# Fitting a minibinder to a heme NO-binding domain protein

A phenylalanine surrounded by glutamates and aspartates marked this site on a heme NO-binding domain-containing protein from Campylobacterales. It sat on a helical surface beside a loop containing several small residues. All structures and binding effects described here were computed, and none were measured.

Target sequence: MRGVIFTELFELIEDKFGFEMLDDIIVAAALPNDGAYAATGSYPFPELLSIVQQLHLHTQLPIETLLEVFGEYLFSRLLAHHPQFGDTDQLLDFLENVETYIHIEVKKLYPDAELPQFKIVSKDAQRFTFYYVCSKQLHHLAKGLITGASKHFHEPVEIAMTPQEDKSVLFVVTLA

Starting binder, 73 residues: MSFPSRFYNAFFARLLRRYGIVDERMARAARRAVEKELRELERRGIRLNGRRYRRLMRIFLLRFKDRNDLRLV

Here is the predicted structure of the unmutated complex.
Amino acid sequence: MRGVIFTELFELIEDKFGFEMLDDIIVAAALPNDGAYAATGSYPFPELLSIVQQLHLHTQLPIETLLEVFGEYLFSRLLAHHPQFGDTDQLLDFLENVETYIHIEVKKLYPDAELPQFKIVSKDAQRFTFYYVCSKQLHHLAKGLITGASKHFHEPVEIAMTPQEDKSVLFVVTLA
Amino acid sequence: MSFPSRFYNAFFARLLRRYGIVDERMARAARRAVEKELRELERRGIRLNGRRYRRLMRIFLLRFKDRNDLRLV
């Protein structure tokens, strides 16, 4: 897990719930580094899960909801640091480019990045269908990222996620 | 600018060496940034005992270092 995921999550927690909530969560998660993440570092996935679990316990919000909110926040942060990612004219073209272009560029910068795989099934003018393949089960985060993109392009969508027996998730993104 | 005790100043000097901040101007900038963050918490009424103070010194030093390095999502 890239350290930037942890530092961005901490910034979101502080912004939404305040410093004392963030500090309480860091203590309660019993992290080996006491919350000292470097953005360019690599850290175990269970540490991210521990933080999200503590945030769930302290706020009583569903983990799925917390991941979706975080995904939406991450999209806004991506645009703030890399405005060229928003240069595509349409949402579904952008989503197609995420697999073929943006993941390649991120992997060049962070060779040890643990990126999910998107296996494209179909795309037309109204619908984009793909399998989300990730051992970390982060499909609610992916939904949040797509929701953030949808708002950026002003193209409302319906997002259907269907878990598969192989633990992949079928995404159907349909323009409303 | 210096932290409120000799123990905190010595601890911070060890952190600078641990994270490879050897340039004197960068080290002074790091100290000012971390001290500002800690003072801001105190002004907000947040209680900083020794363990919390040292933990936050590490966190804020890495935040400073990230801001001065290229930061990518």
């Amino acid at each position: 897990m890239r350290g930037v995921i942890f530092t961005e999550l901490f910034e979101l927690i502080e912004d939404k719930f305040g410093f004392e909530m963030l500090d309480d969560i860091i203590v309660a998660a019993a992290l080996p580094n006491d919350g000292a993440y470097a953005a360019t570092g690599s850290y175990p996935f269970p540490e991210l899960l521990s933080i999200v679990q503590q945030l769930h316990l302290h706020t009583q919000l569903p983990i799925e909801t917390l991941l979706e909110v975080f995904g939406e926040y991450l999209f806004s942060r991506l645009l703030a640091h890399h405005p060229q990612f928003g240069d595509t004219d349409q949402l579904l073209d952008f989503l197609e480019n995420v697999e073929t272009y943006i993941h390649i560029e991120v992997k060049k910068l962070y060779p040890d990045a643990e990126l999910p795989q998107f296996k494209i099934v179909s795309k037309d003018a109204q619908r984009f269908t793909f399998y989300y393949v990730c051992s970390k089960q982060l499909h609610h985060l992916a939904k949040g990222l797509i929701t953030g993109a949808s708002k950026h392009f002003h193209e409302p969508v319906e997002i259907a996620m269907t878990p598969q027996e192989d633990k992949s998730v079928l995404f159907v993104v349909t323009l409303a | 600018m210096s932290f409120p005790s000799r123990f905190y100043n010595a601890f911070f000097a060890r952190l600078l060496r641990r994270y490879g901040i050897v340039d004197e101007r960068m080290a002074r900038a790091a100290r000012r940034a971390v001290e500002k963050e800690l003072r801001e918490l105190e002004r907000r009424g947040i209680r900083l005992n020794g363990r919390r103070y040292r933990r936050l010194m590490r966190i804020f030093l890495l935040r400073f270092k990230d801001r001065n390095d290229l930061r990518l999502v």

The starting binder had no reliable predicted pose. Each variant was made from, and compared with, the best design so far, called the working design. Mutations always refer to the binder.

## 1. R52N and L70G

With R52N and L70G, the variant plainly underperformed the working design in predicted binding. It lost a positive charge from helix 3 and a hydrophobic side chain from a loop. Neither design docked convincingly, so contacts could not explain the difference. Both mutations were dropped.

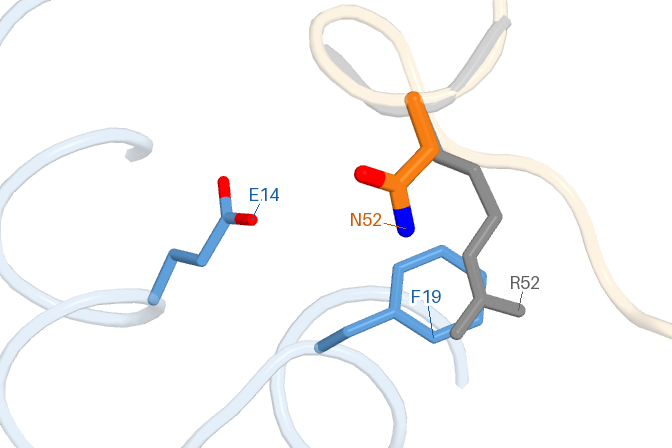
R52N near target E14 and F19, with the old side chain gray, the new one orange and target residues blue. Only one of the repeated predictions is pictured each time, with dashes for its possible hydrogen bonds; a bond that most other predictions lack is treated as absent in the text.

## 2. N49D and F60Y

For N49D and F60Y, the computed binding verdict was plainly favorable. A credible pose emerged, with binder Y60, on helix 3, grazing target F19. Binder D49, in a loop, made no lasting contact. Neither could be credited alone, and both entered the working design.

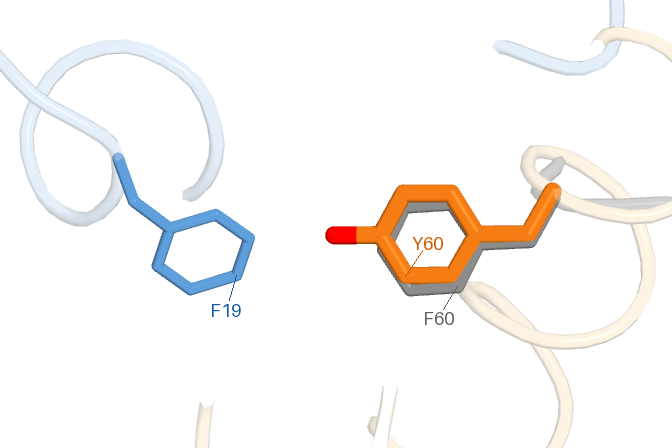
F60Y with target F19.

## 3. L41V

Swapped into the working design, L41V severely impaired predicted binding. The helix 2 leucine had packed against target F19, and with valine the pose became uncertain. Valine is shorter and less suited to helices, so either reach or helix stability may have suffered. Leucine stayed.

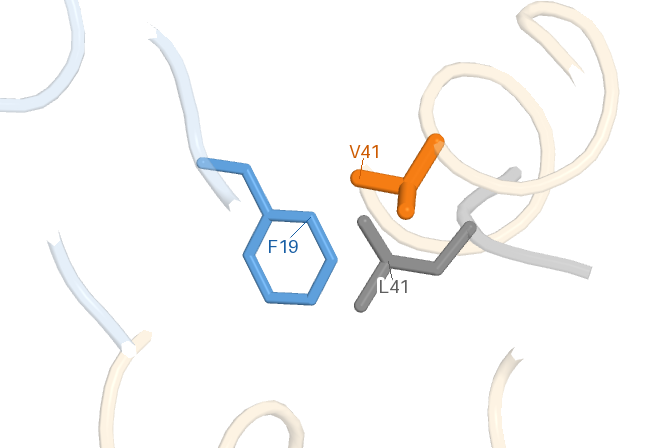
L41V with target F19.

## 4. L62K and D66L

Together, L62K and D66L pushed predicted binding sharply downward. On helix 3, binder L62 had rested on target A36, while binder D66 lay against target A38 and A39 and hydrogen-bonded to the backbone of A39. The rejected variant had no dependable pose, perhaps because it put charge on a nonpolar contact and removed a hydrogen-bond acceptor.

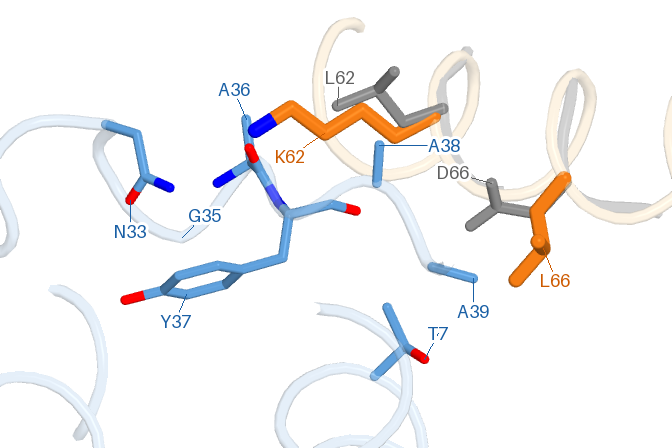
L62K and D66L beside the target loop, including A36, A38 and A39.

## 5. Y60W and L70N

Carrying Y60W and L70N, the binder fell far short of the working design in the predictions. Binder Y60 and L70 had only brushed target F19 and H81, respectively, yet the pose became unreliable. Tryptophan may have been too bulky, but such light contacts explained little. Neither mutation was kept.

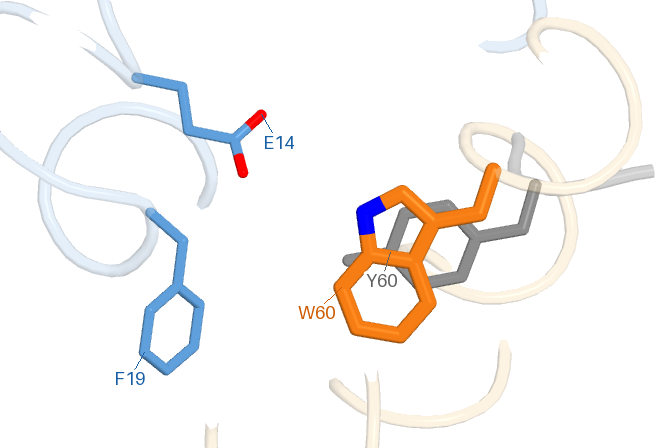
Y60W with target E14 and F19.

## 6. L56D and L62S

For L56D and L62S, the modelled verdict was strongly unfavorable. These helix 3 leucines had packed on target F19 and A36, respectively, and no clear pose survived their replacement. Aspartate beside an aromatic ring on an acidic surface was probably costly, though serine also removed nonpolar bulk. Both were discarded.

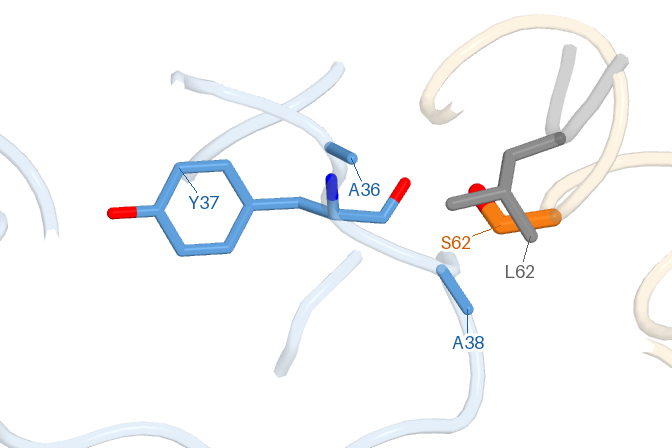
L62S with target A36, Y37 and A38.

## 7. R52H

Introduced alone, R52H greatly weakened predicted binding. Binder R52 had formed a salt bridge with target D23. Histidine is shorter and mostly uncharged at neutral pH, which likely explained why the variant no longer docked reliably. Arginine stayed.

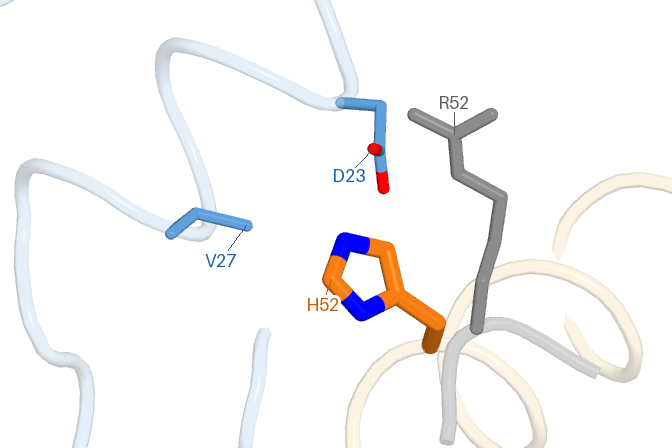
R52H with target D23 and V27.

## 8. R14E and L56A

In combination, R14E and L56A pushed predicted binding sharply upward. Binder position 14, on helix 1, had no steady target contact before or after. Binder A56 still packed on target F19, as leucine had, but its neighbors shifted. Binder R52 gained packing on target F19 and a salt bridge with target E20. Binder I46 moved from target F19 to E20, and binder I59 left target G35.

The smaller, still nonpolar alanine may have let helix 3 settle around the ring, although its effect was not separated from that of R14E. Both joined the working design.

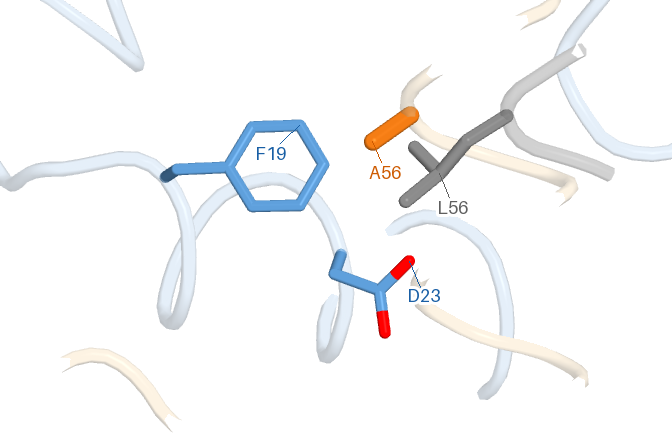
L56A with target F19 and D23.

## 9. K65A

With K65A, the binder plainly outperformed the working design in predicted binding. Neither side chain at this helix 3 position touched the target steadily, so the benefit was presumably indirect, perhaps through alanine's preference for helices.

Binder L62 gained packing on target Y37 and A38, while binder R55, R58 and D66 lost packing on target I26, A36 and A38, respectively. Binder D66 also came close to the like-charged target E8. K65A was carried forward.

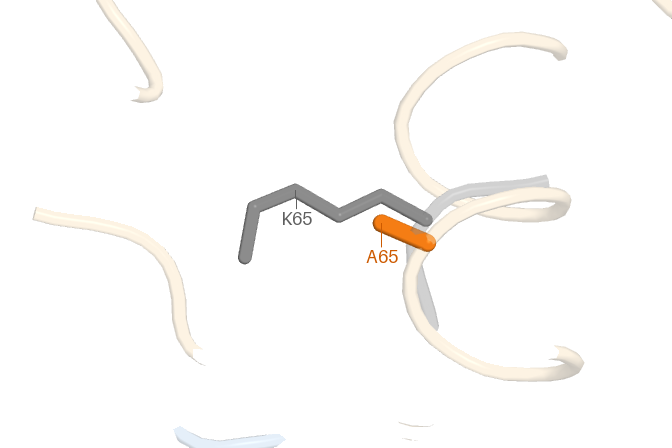
K65A, with no target residue near enough to be drawn.

## 10. Y19F and L62I

For Y19F and L62I, the computed verdict was plainly unfavorable. On helix 1, binder position 19 lost its faint contact with target A36. Binder I62 kept leucine's partners, target A36, Y37 and A38. Binder R58 regained target A36, and binder D66 traded its proximity to target E8 for the A39 backbone hydrogen bond. These contacts did not account for the decline, and both mutations were dropped.

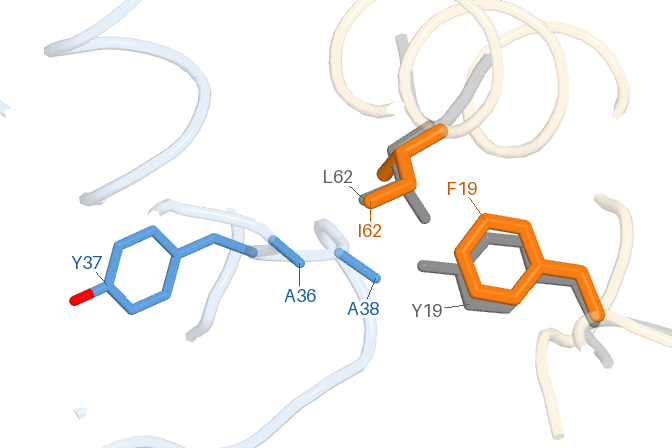
Y19F and L62I with target A36, Y37 and A38.

## 11. R55Y and L72Q

Placed in the working design, R55Y and L72Q badly impaired predicted binding and left the pose unresolved. Binder R55, on helix 3, had formed salt bridges with target D23 and D34, whereas the loop residue L72 only skimmed target A38. Losing the arginine's charge seemed the likelier cause, though it was not tested alone. Neither was retained.

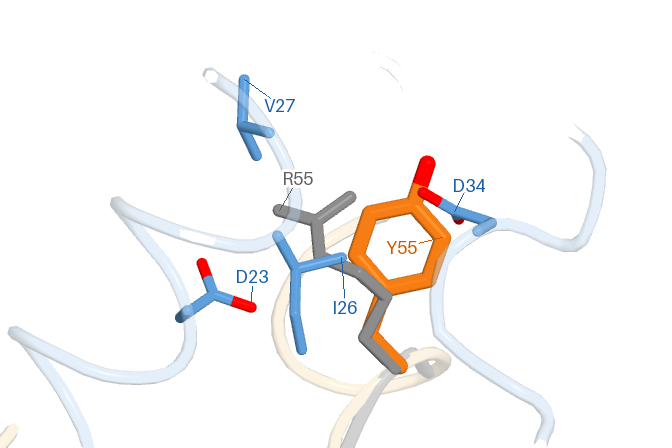
R55Y with target D23, I26, V27 and D34.

## 12. R63Y and L72N

Jointly, R63Y and L72N drove predicted binding far downward, with no trustworthy pose. Binder R63, on helix 3, had packed on target E11 and formed salt bridges with target E11 and E14, which neutral tyrosine could not replace. Binder L72, with its light touch on target A38, was also changed, so the cause remained uncertain. Both were rejected.

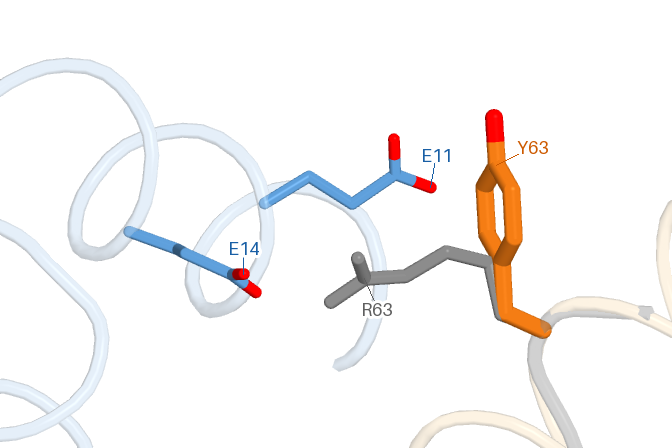
R63Y with target E11 and E14.

## 13. I46F and L62F

With I46F and L62F, the binder was predicted to underperform the working design by a wide margin. In its loop, binder F46 kept isoleucine's contact with target E20 and added target F19, while binder R52 lost its packing on that ring. Binder F62 still met target A36, Y37 and A38, and binder D66 left target E8 and hydrogen-bonded to the A39 backbone. The larger rings may have crowded the fit, and neither was kept.

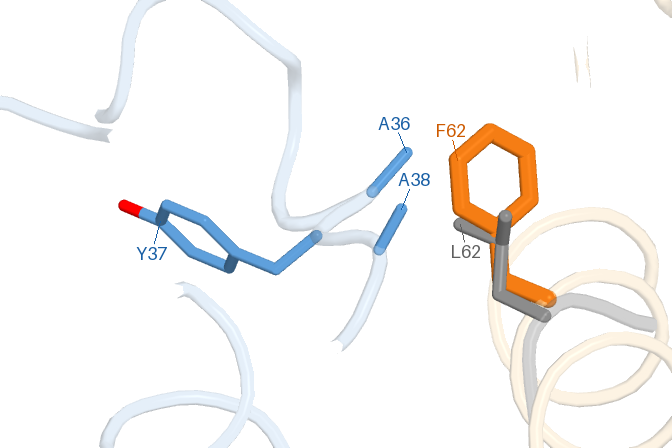
L62F with target A36, Y37 and A38.

## 14. I59L

For I59L, the predicted verdict was plainly unfavorable. The helix 3 isoleucine had packed on target F19, but leucine only brushed target F10, E14 and L22. Binder Y60 also lost target F19, and binder L62 lost target Y37. Binder R55 shifted its packing from target D34 to F19, and new contacts from binder R51 to target D23 and binder R52 to target E20 evidently did not compensate. Since the two side chains are isomers, shape probably mattered. Isoleucine stayed.

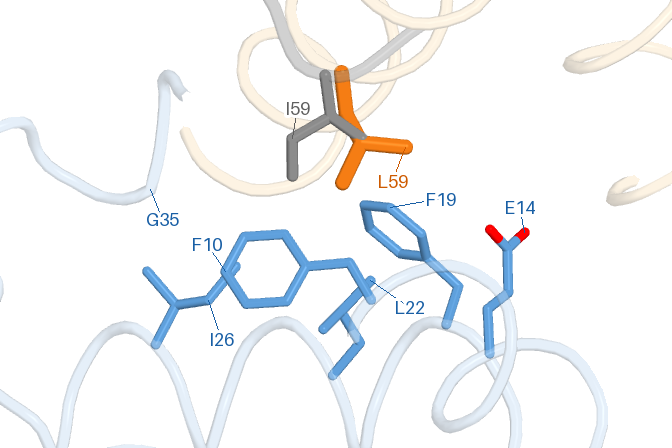
I59L with target residues including F10, E14, F19 and L22.

## 15. R58Y and Y60G

Substituted into the working design, R58Y and Y60G greatly reduced predicted binding. Binder R58 had formed a salt bridge with target D34. Binder Y60 by now packed on target E14 and F19 and hydrogen-bonded to that glutamate. The side chains behind these contacts were gone, and glycine may also have loosened helix 3. The variant had no reliable pose and was discarded.

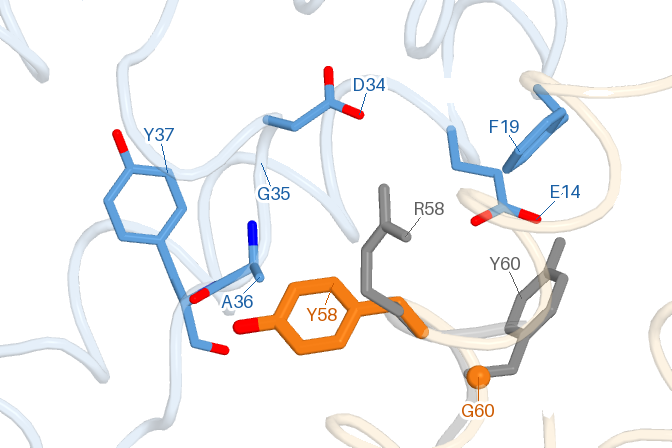
R58Y and Y60G with target residues including E14, F19 and D34.

## 16. Y60S and R67H

Paired, Y60S and R67H sent predicted binding steeply downward, leaving no convincing pose. Serine kept a hydroxyl but probably lacked tyrosine's reach to target E14 and F19. Histidine was unlikely to sustain the salt bridge from binder R67, on helix 3, to target E11. Either loss could have mattered, and both mutations were dropped.

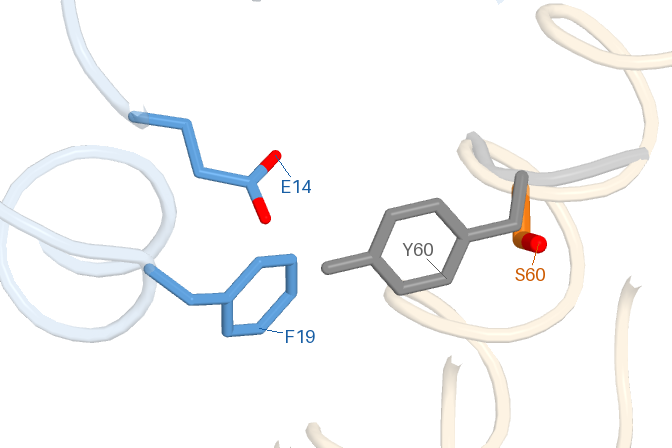
Y60S with target E14 and F19.

## What this target wants from a binder

The best design came from variant 9 and carried R14E, N49D, L56A, F60Y and K65A. It had a confidently modelled interface and was predicted to bind far better than the start.

Final binder: MSFPSRFYNAFFAELLRRYGIVDERMARAARRAVEKELRELERRGIRLDGRRYRRAMRIYLLRFADRNDLRLV

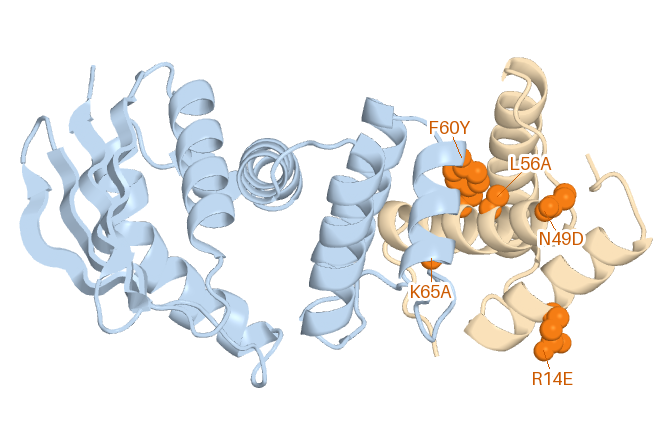
The final complex, with the target pale blue, the binder pale orange and side chains differing from the start as orange spheres.

The predictions favored a closely fitted nonpolar pocket around target F19, built from binder L41, A56, I59 and Y60, with R52 alongside. Single mutations supported leucine over valine at 41 and isoleucine over leucine at 59. Paired mutations suggested a small nonpolar residue at 56 and tyrosine at 60, which also hydrogen-bonded to target E14. Nearby, binder I46 packed on target E20, while binder L62 and D66 covered the target loop from A36 to A39.

Around this core, the predictions favored long, positively charged side chains on helix 3. Binder R52 paired with target E20, D23 and D24, and binder R55 with target D23 and D34. Binder R58 met target D34, binder R63 met target E11 and E14, and binder R67 met target E11. Only R52 was tested alone.

The predictions argued against replacing those arginines with neutral residues, putting charge into the nonpolar contacts, or adding aromatic bulk at binder positions 46 and 62, though most of this evidence came from paired mutations. They also favored alanine at 65, a position that mattered without any steady contact with the target.